# Side-chain changes in a minibinder against a bacterial PhnB-like protein

The site on this bacterial PhnB-like domain-containing protein posed a problem of nonpolar fit. Its strands presented methionine, isoleucine and aromatic side chains, bordered by loops carrying polar and charged groups. A 68-residue minibinder had to cover that uneven surface with two helices while accommodating the polar groups around it. All structures and effects on binding described here were computed with a model, and none was measured.

Target sequence: MAKIHAYLNFNGNCEDAFAFYKTVFHTDLIGTYRFGDMPADPNYPLNDGDKRKIMHTALMINADSMLMGSDCIENFGHKATPGTNTYIMLDVESAEEAQKLYDALVVNAQNIEMPLGEQFFAELYASFTDQFGIAWMIHYEGKNQMMNQQ

Starting binder: SYEKRHRKLKRRLKKYAKRMFRAAFKDFQKRMGIGDPNFMDQMDDLFDDNQAKHYEAPLDRFVDKLLQ

The predicted pose of the binder on its target:
């Protein structure tokens, strides 16, 4: 069975984003590497700023999902362009968890489409774009827990 | 035992992390047109040389939380 992970691209601030995300998710980064960690290659010169950018970093959301990221290097023709058609949904098991994640992720949000609150389809729901341009949904179904139809 | 379950889960997660690391660097190699045939061997060495700080300790803590 396939697993799903999120691989996020940034334009130079991946390190700041993952420093933020590790505090949101109360976890550690695994495998953080910069472009400057690679052996020098005169055919692909990196300026000092690009050398400090993140080639790869990750954290575990849970045992089955990772959040990963890297910086795009503009001089290599790579640029992350935020769209409007993709969200990461955090489906949580308690109102407390929903509130804690929202309070942390929403800090300096670029846009809040729906602030955390009650909806007819969920006890708590939020939809917003965080300070790094990543779109999130937080969902706690709550009172609508499905009966096992067994 | 706890120690046996911890070791098995950590080993599995570390193998998975290495696959994702390799996928990222293979994609980078392809996009940049890096022709060095030893590139991925060097990235594997980079992964192995950083295991204690960047993988072993963080995964130990993560697995402890999962098995609580």

Every change was made in the binder. Each mutant was built on and compared with the current lead, initially the starting design.

## M to N at position 43

Changing M to N at position 43 was predicted to impair binding. In the binder's second helix, M43 had rested against target M38 and P39, whereas asparagine kept no stable contact. The shorter, polar side chain probably left this nonpolar patch less well covered. The starting design remained the current lead.

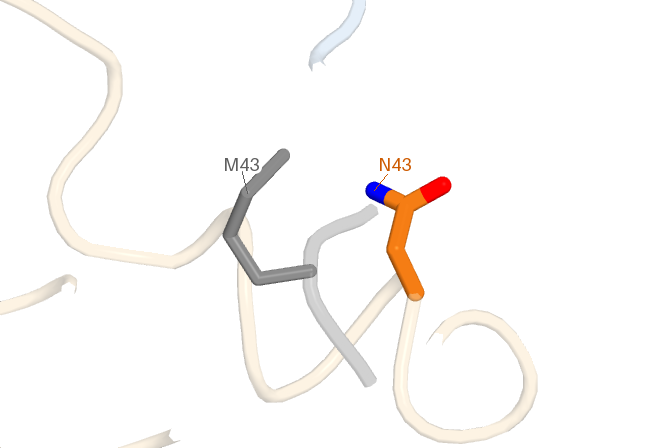
M to N at position 43, with the old binder overlaid on the new pose, the old side chain gray and the new one orange; target residues, blue in close-ups, are too distant to appear here. These views use one predicted model apiece and draw its polar contacts as dashes; the text counts only contacts that most of the models share.

## L to I at position 13

Predicted affinity was much higher with L to I at position 13, in the first helix. Leucine had only grazed target M60 and A63, while isoleucine settled against M60, suggesting that branching nearer the backbone fitted better. Contacts also shifted elsewhere: binder Q51 gained hydrogen bonds to target Y33 and the I30 backbone, while binder R31 and H54 lost theirs to the target. The benefit may therefore have extended beyond the local fit. This mutant became the current lead.

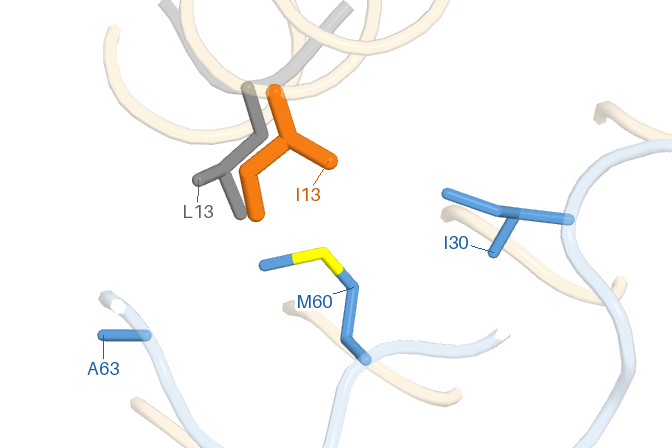
L to I at position 13, with target I30, M60 and A63.

## F to V at position 62

The modelled interface improved with F to V at position 62. Near the end of the second helix, phenylalanine had lain against target M60 and N62. Valine kept M60 and met target D28 and I30, while binder K65 and L66 gained packing against target H26 and N62, respectively. The smaller side chain may have let this end of the helix sit more snugly. V62 was carried forward with I13.

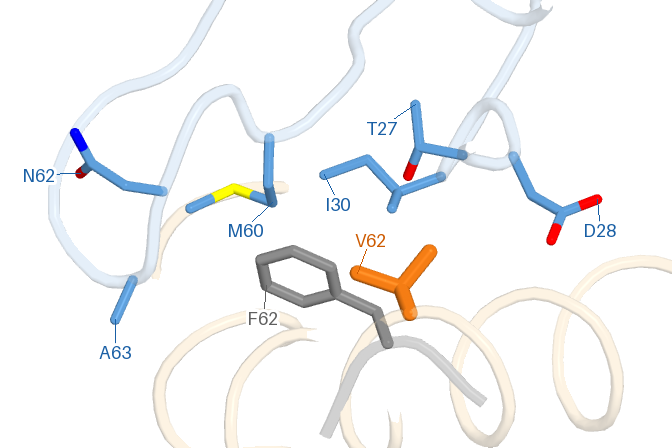
F to V at position 62, with target D28, I30, M60 and N62 among the residues shown.

## Q to F at position 51

Changing Q to F at position 51 left predicted affinity about the same. Glutamine's hydrogen bonds from the second helix to target Y33 and the I30 backbone gave way to a glancing contact with I30. Those bonds may have contributed little, or new packing by binder F25 and F28 may have offset their loss. The current lead kept Q51.

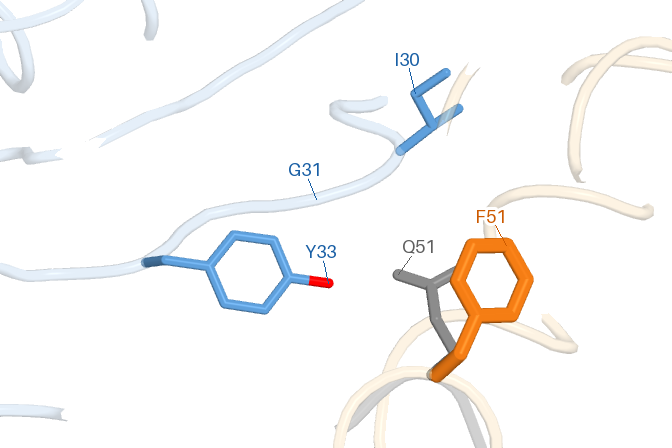
Q to F at position 51, with target I30, G31 and Y33.

## A to R at position 24 and F to S at position 47

Together, A to R at position 24 and F to S at position 47 were predicted to impair binding severely. Binder A24 had sat against target H56; arginine instead met target Y7 and hydrogen-bonded to S70. On the second helix, serine lost the contact that F47 had made with target Y33. Both a bulky charge against the strands and the missing aromatic ring could have hurt, but their effects were not separated. Neither change was kept.

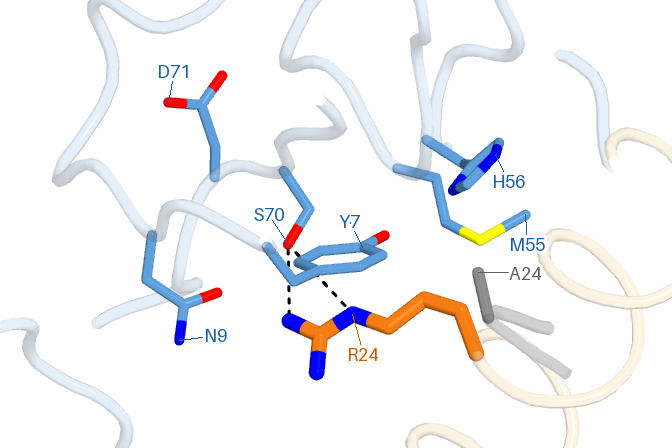
A to R at position 24, with target residues including Y7, M55, H56 and S70.

## F to V at position 25 and Q to F at position 51

Pairing F to V at position 25 with Q to F at position 51 made little difference to predicted binding. In the first helix, valine kept contact with target M55 but gave up M38, and binder F51 again only brushed target I30. Since the change at 51 had been neutral alone, position 25 appeared not to require a ring. The current lead was unchanged.

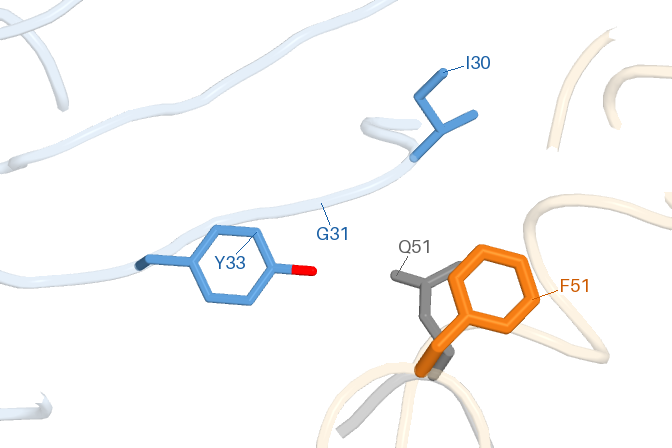
Q to F at position 51 in the double mutant, with target I30, G31 and Y33.

## F to V at position 47

The modelled interface deteriorated with F to V at position 47. Valine still touched target Y33, but nearby binder Q51 lost its hydrogen bonds, and packing shifted along the first helix. A broad ring probably covered the target tyrosine better than a small branched group could. Binder F47 was retained.

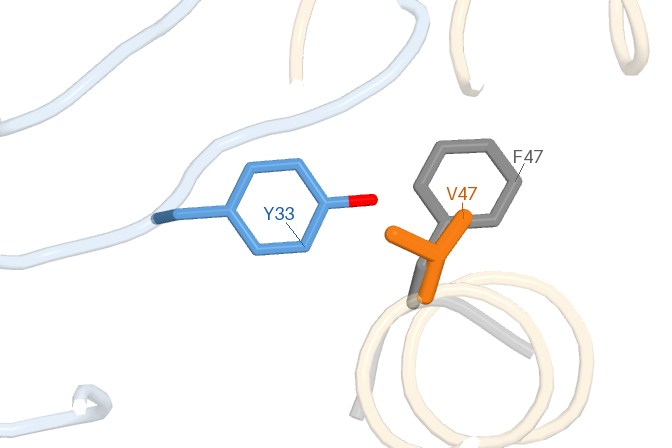
F to V at position 47, with target Y33.

## A to W at position 24

Predicted affinity was lower with A to W at position 24. Tryptophan exchanged alanine's contact with target H56 for packing against Y7, F35 and M55 and a hydrogen bond to Y7. However, binder M20, F21 and F28 lost contacts with target M66, M55 and F35, respectively. As may have happened with arginine, the added bulk seemed to disturb neighbouring packing. The current lead kept alanine.

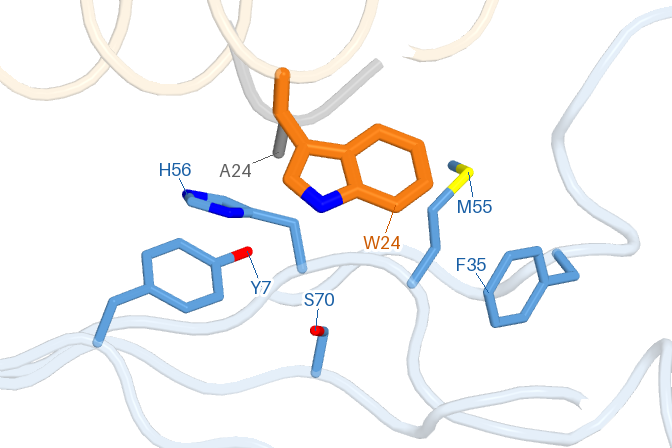
A to W at position 24, with target Y7, F35, M55, H56 and S70.

## A to W at position 17

Changing A to W at position 17, in the first helix, was predicted to impair binding. Alanine had scarcely reached target I30 and M66. Tryptophan spread across target I30, G31, Y33, H56, T57, A58 and M66 and hydrogen-bonded to the I30 backbone. These added contacts did not explain the decline, although crowding against the strands was a possible cause. The change was dropped.

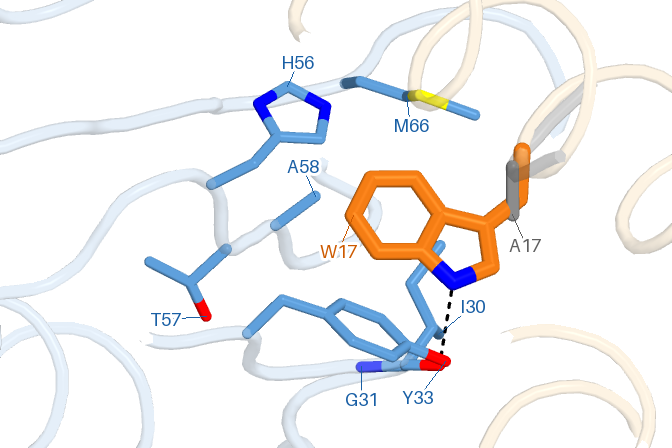
A to W at position 17, with target I30, G31, Y33, H56, T57, A58 and M66.

## A to F at position 17

With A to F at position 17, predicted affinity was much lower. Where alanine had made only light contact, the ring lay against target I30, G31, Y33, H56 and A58. Binder M20 lost target M66, and binder Y55 lost its packing with target L29 and a hydrogen bond to T32. Both aromatic replacements suggested limited room here, though size alone could not explain why phenylalanine fared worse than tryptophan. Binder A17 stayed.

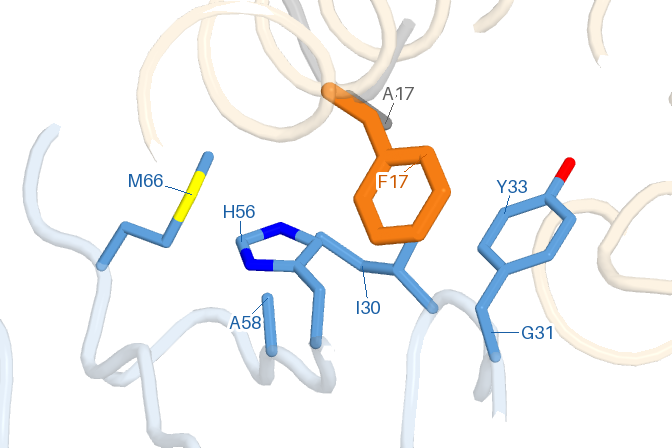
A to F at position 17, with target I30, G31, Y33, H56, A58 and M66.

## A to L at position 17 and Y to R at position 55

The modelled interface deteriorated sharply when A to L at position 17 was combined with Y to R at position 55. In the current lead, binder Y55 had lain along target L29, I30 and G31 and hydrogen-bonded to T32. The mutant could not be placed reliably, so its contacts were unknown. Crowding at 17, loss of the tyrosine, or both might have been responsible. Neither change was carried forward.

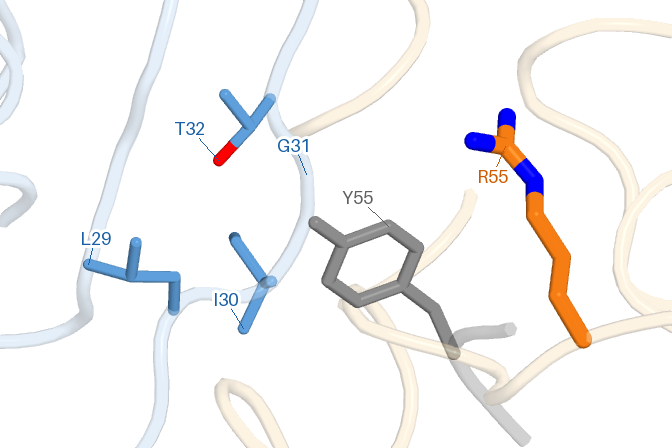
Y to R at position 55, with the mutant overlaid on the earlier design's pose beside target L29, I30, G31 and T32.

## F to M at position 25 and F to L at position 28

Combining F to M at position 25 with F to L at position 28 was predicted to improve binding. Methionine kept contact with target M55, while leucine kept target F35 and added M55. Both positions gave up target M38, which binder F39 picked up. More adaptable nonpolar side chains may have fitted this methionine-rich patch better than neighbouring rigid rings, but neither change could be credited alone. The double mutant became the current lead.

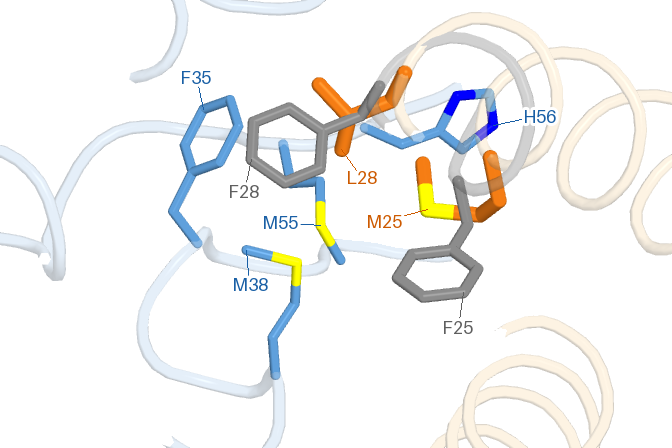
F to M at position 25 and F to L at position 28, with target F35, M38, M55 and H56.

## N to S at position 50

Predicted affinity was essentially unchanged by N to S at position 50. Serine preserved this second-helix position's contact with target Y33 but lost asparagine's hydrogen bond to the target T32 backbone. That bond apparently offered little net benefit, perhaps because water could replace it. The current lead kept N50.

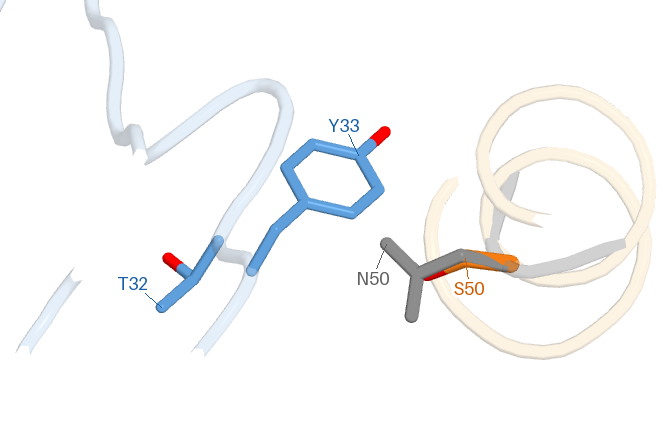
N to S at position 50, with target T32 and Y33.

## R to K at position 12

Changing R to K at position 12, in the first helix, had no clear effect on predicted binding. Lysine kept the salt bridge to target D64 and stayed near the like charge of target K3, but lacked arginine's hydrogen bond to the target A63 backbone. Conserving the charge may have been sufficient. Binder R12 was retained.

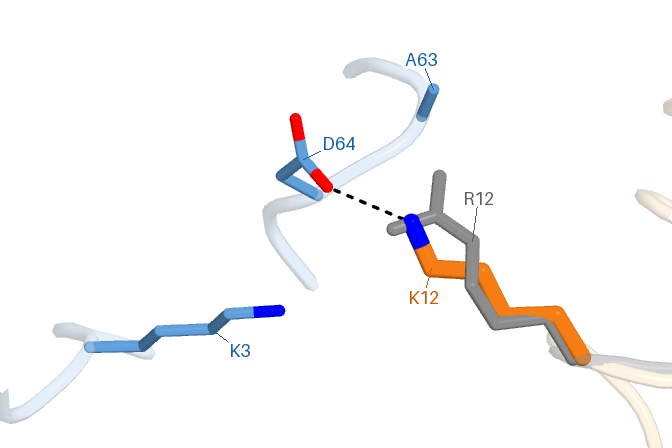
R to K at position 12, with target K3, A63 and D64.

## R to V at position 31

The modelled interface was about as good after R to V at position 31. Both side chains rested against target H78 from near the end of the first helix, suggesting that this contact needed neither arginine's length nor its charge. The change was not adopted.

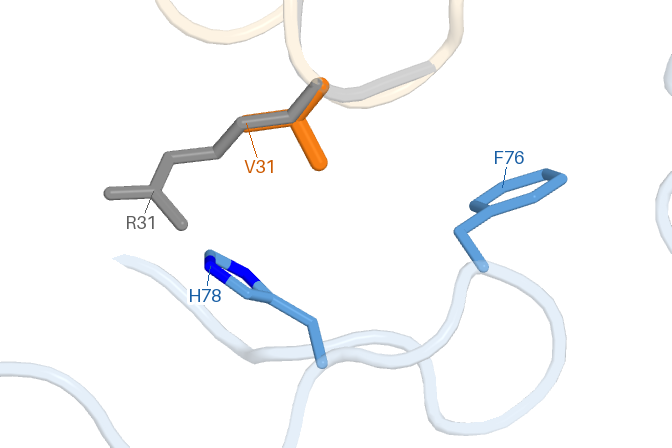
R to V at position 31, with target F76 and H78.

## L to V at position 59

With L to V at position 59, predicted affinity held steady. Valine made fuller contact with target I30, which leucine had only skimmed. That closer approach from the second helix brought no evident advantage, and the current lead kept L59.

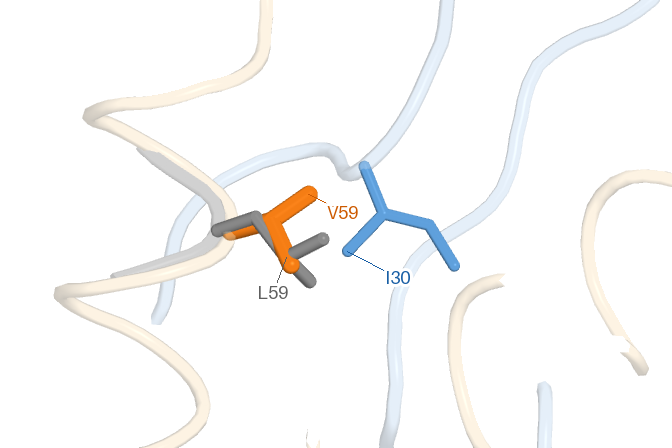
L to V at position 59, with target I30.

## F to Y at position 21

Changing F to Y at position 21 was predicted to leave binding about the same. Either ring lay between the first helix and target Y33 and H56. The added hydroxyl formed no hydrogen bond to the target and seemed merely to be tolerated. Binder F21 stayed.

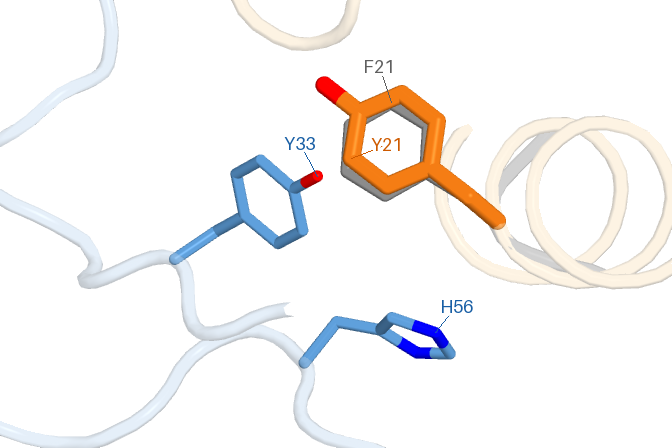
F to Y at position 21, with target Y33 and H56.

## The combined changes

The best design of the series carried L to I at position 13, F to M at position 25, F to L at position 28 and F to V at position 62. Its predicted affinity was much higher than that of the starting design, and its interface was modelled with confidence.

Final binder: SYEKRHRKLKRRIKKYAKRMFRAAMKDLQKRMGIGDPNFMDQMDDLFDDNQAKHYEAPLDRVVDKLLQ

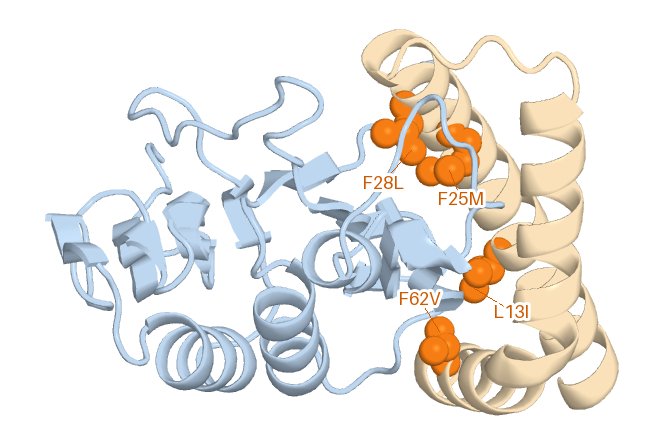
The whole final complex, with the target pale blue, the binder pale orange and the side chains that differ from the start as orange spheres.

## What this target wants from a binder

The predictions favored nonpolar side chains of moderate size against the target's methionines. Compact, branched residues at binder positions 13 and 62 suited the area around target M60, and methionine at 25 together with leucine at 28 suited target M55 and F35. Against target M38, methionine was preferred to asparagine at binder position 43.

Aromatic binder residues covered the target strand around I30 and Y33. Phenylalanine was favored over valine at 47, and either phenylalanine or tyrosine served at 21. Binder Y55 supplied both packing and hydrogen bonds, although its contribution was never isolated. Polar binder positions 12, 31, 50 and 51 tolerated the replacements tried, with no predicted gain.

The predictions favored keeping alanine at binder positions 17 and 24, where the first helix faced the target's strands. Bulky side chains there were best avoided even when they added contacts, as were changes that trimmed away the nonpolar cover at 43 or 47.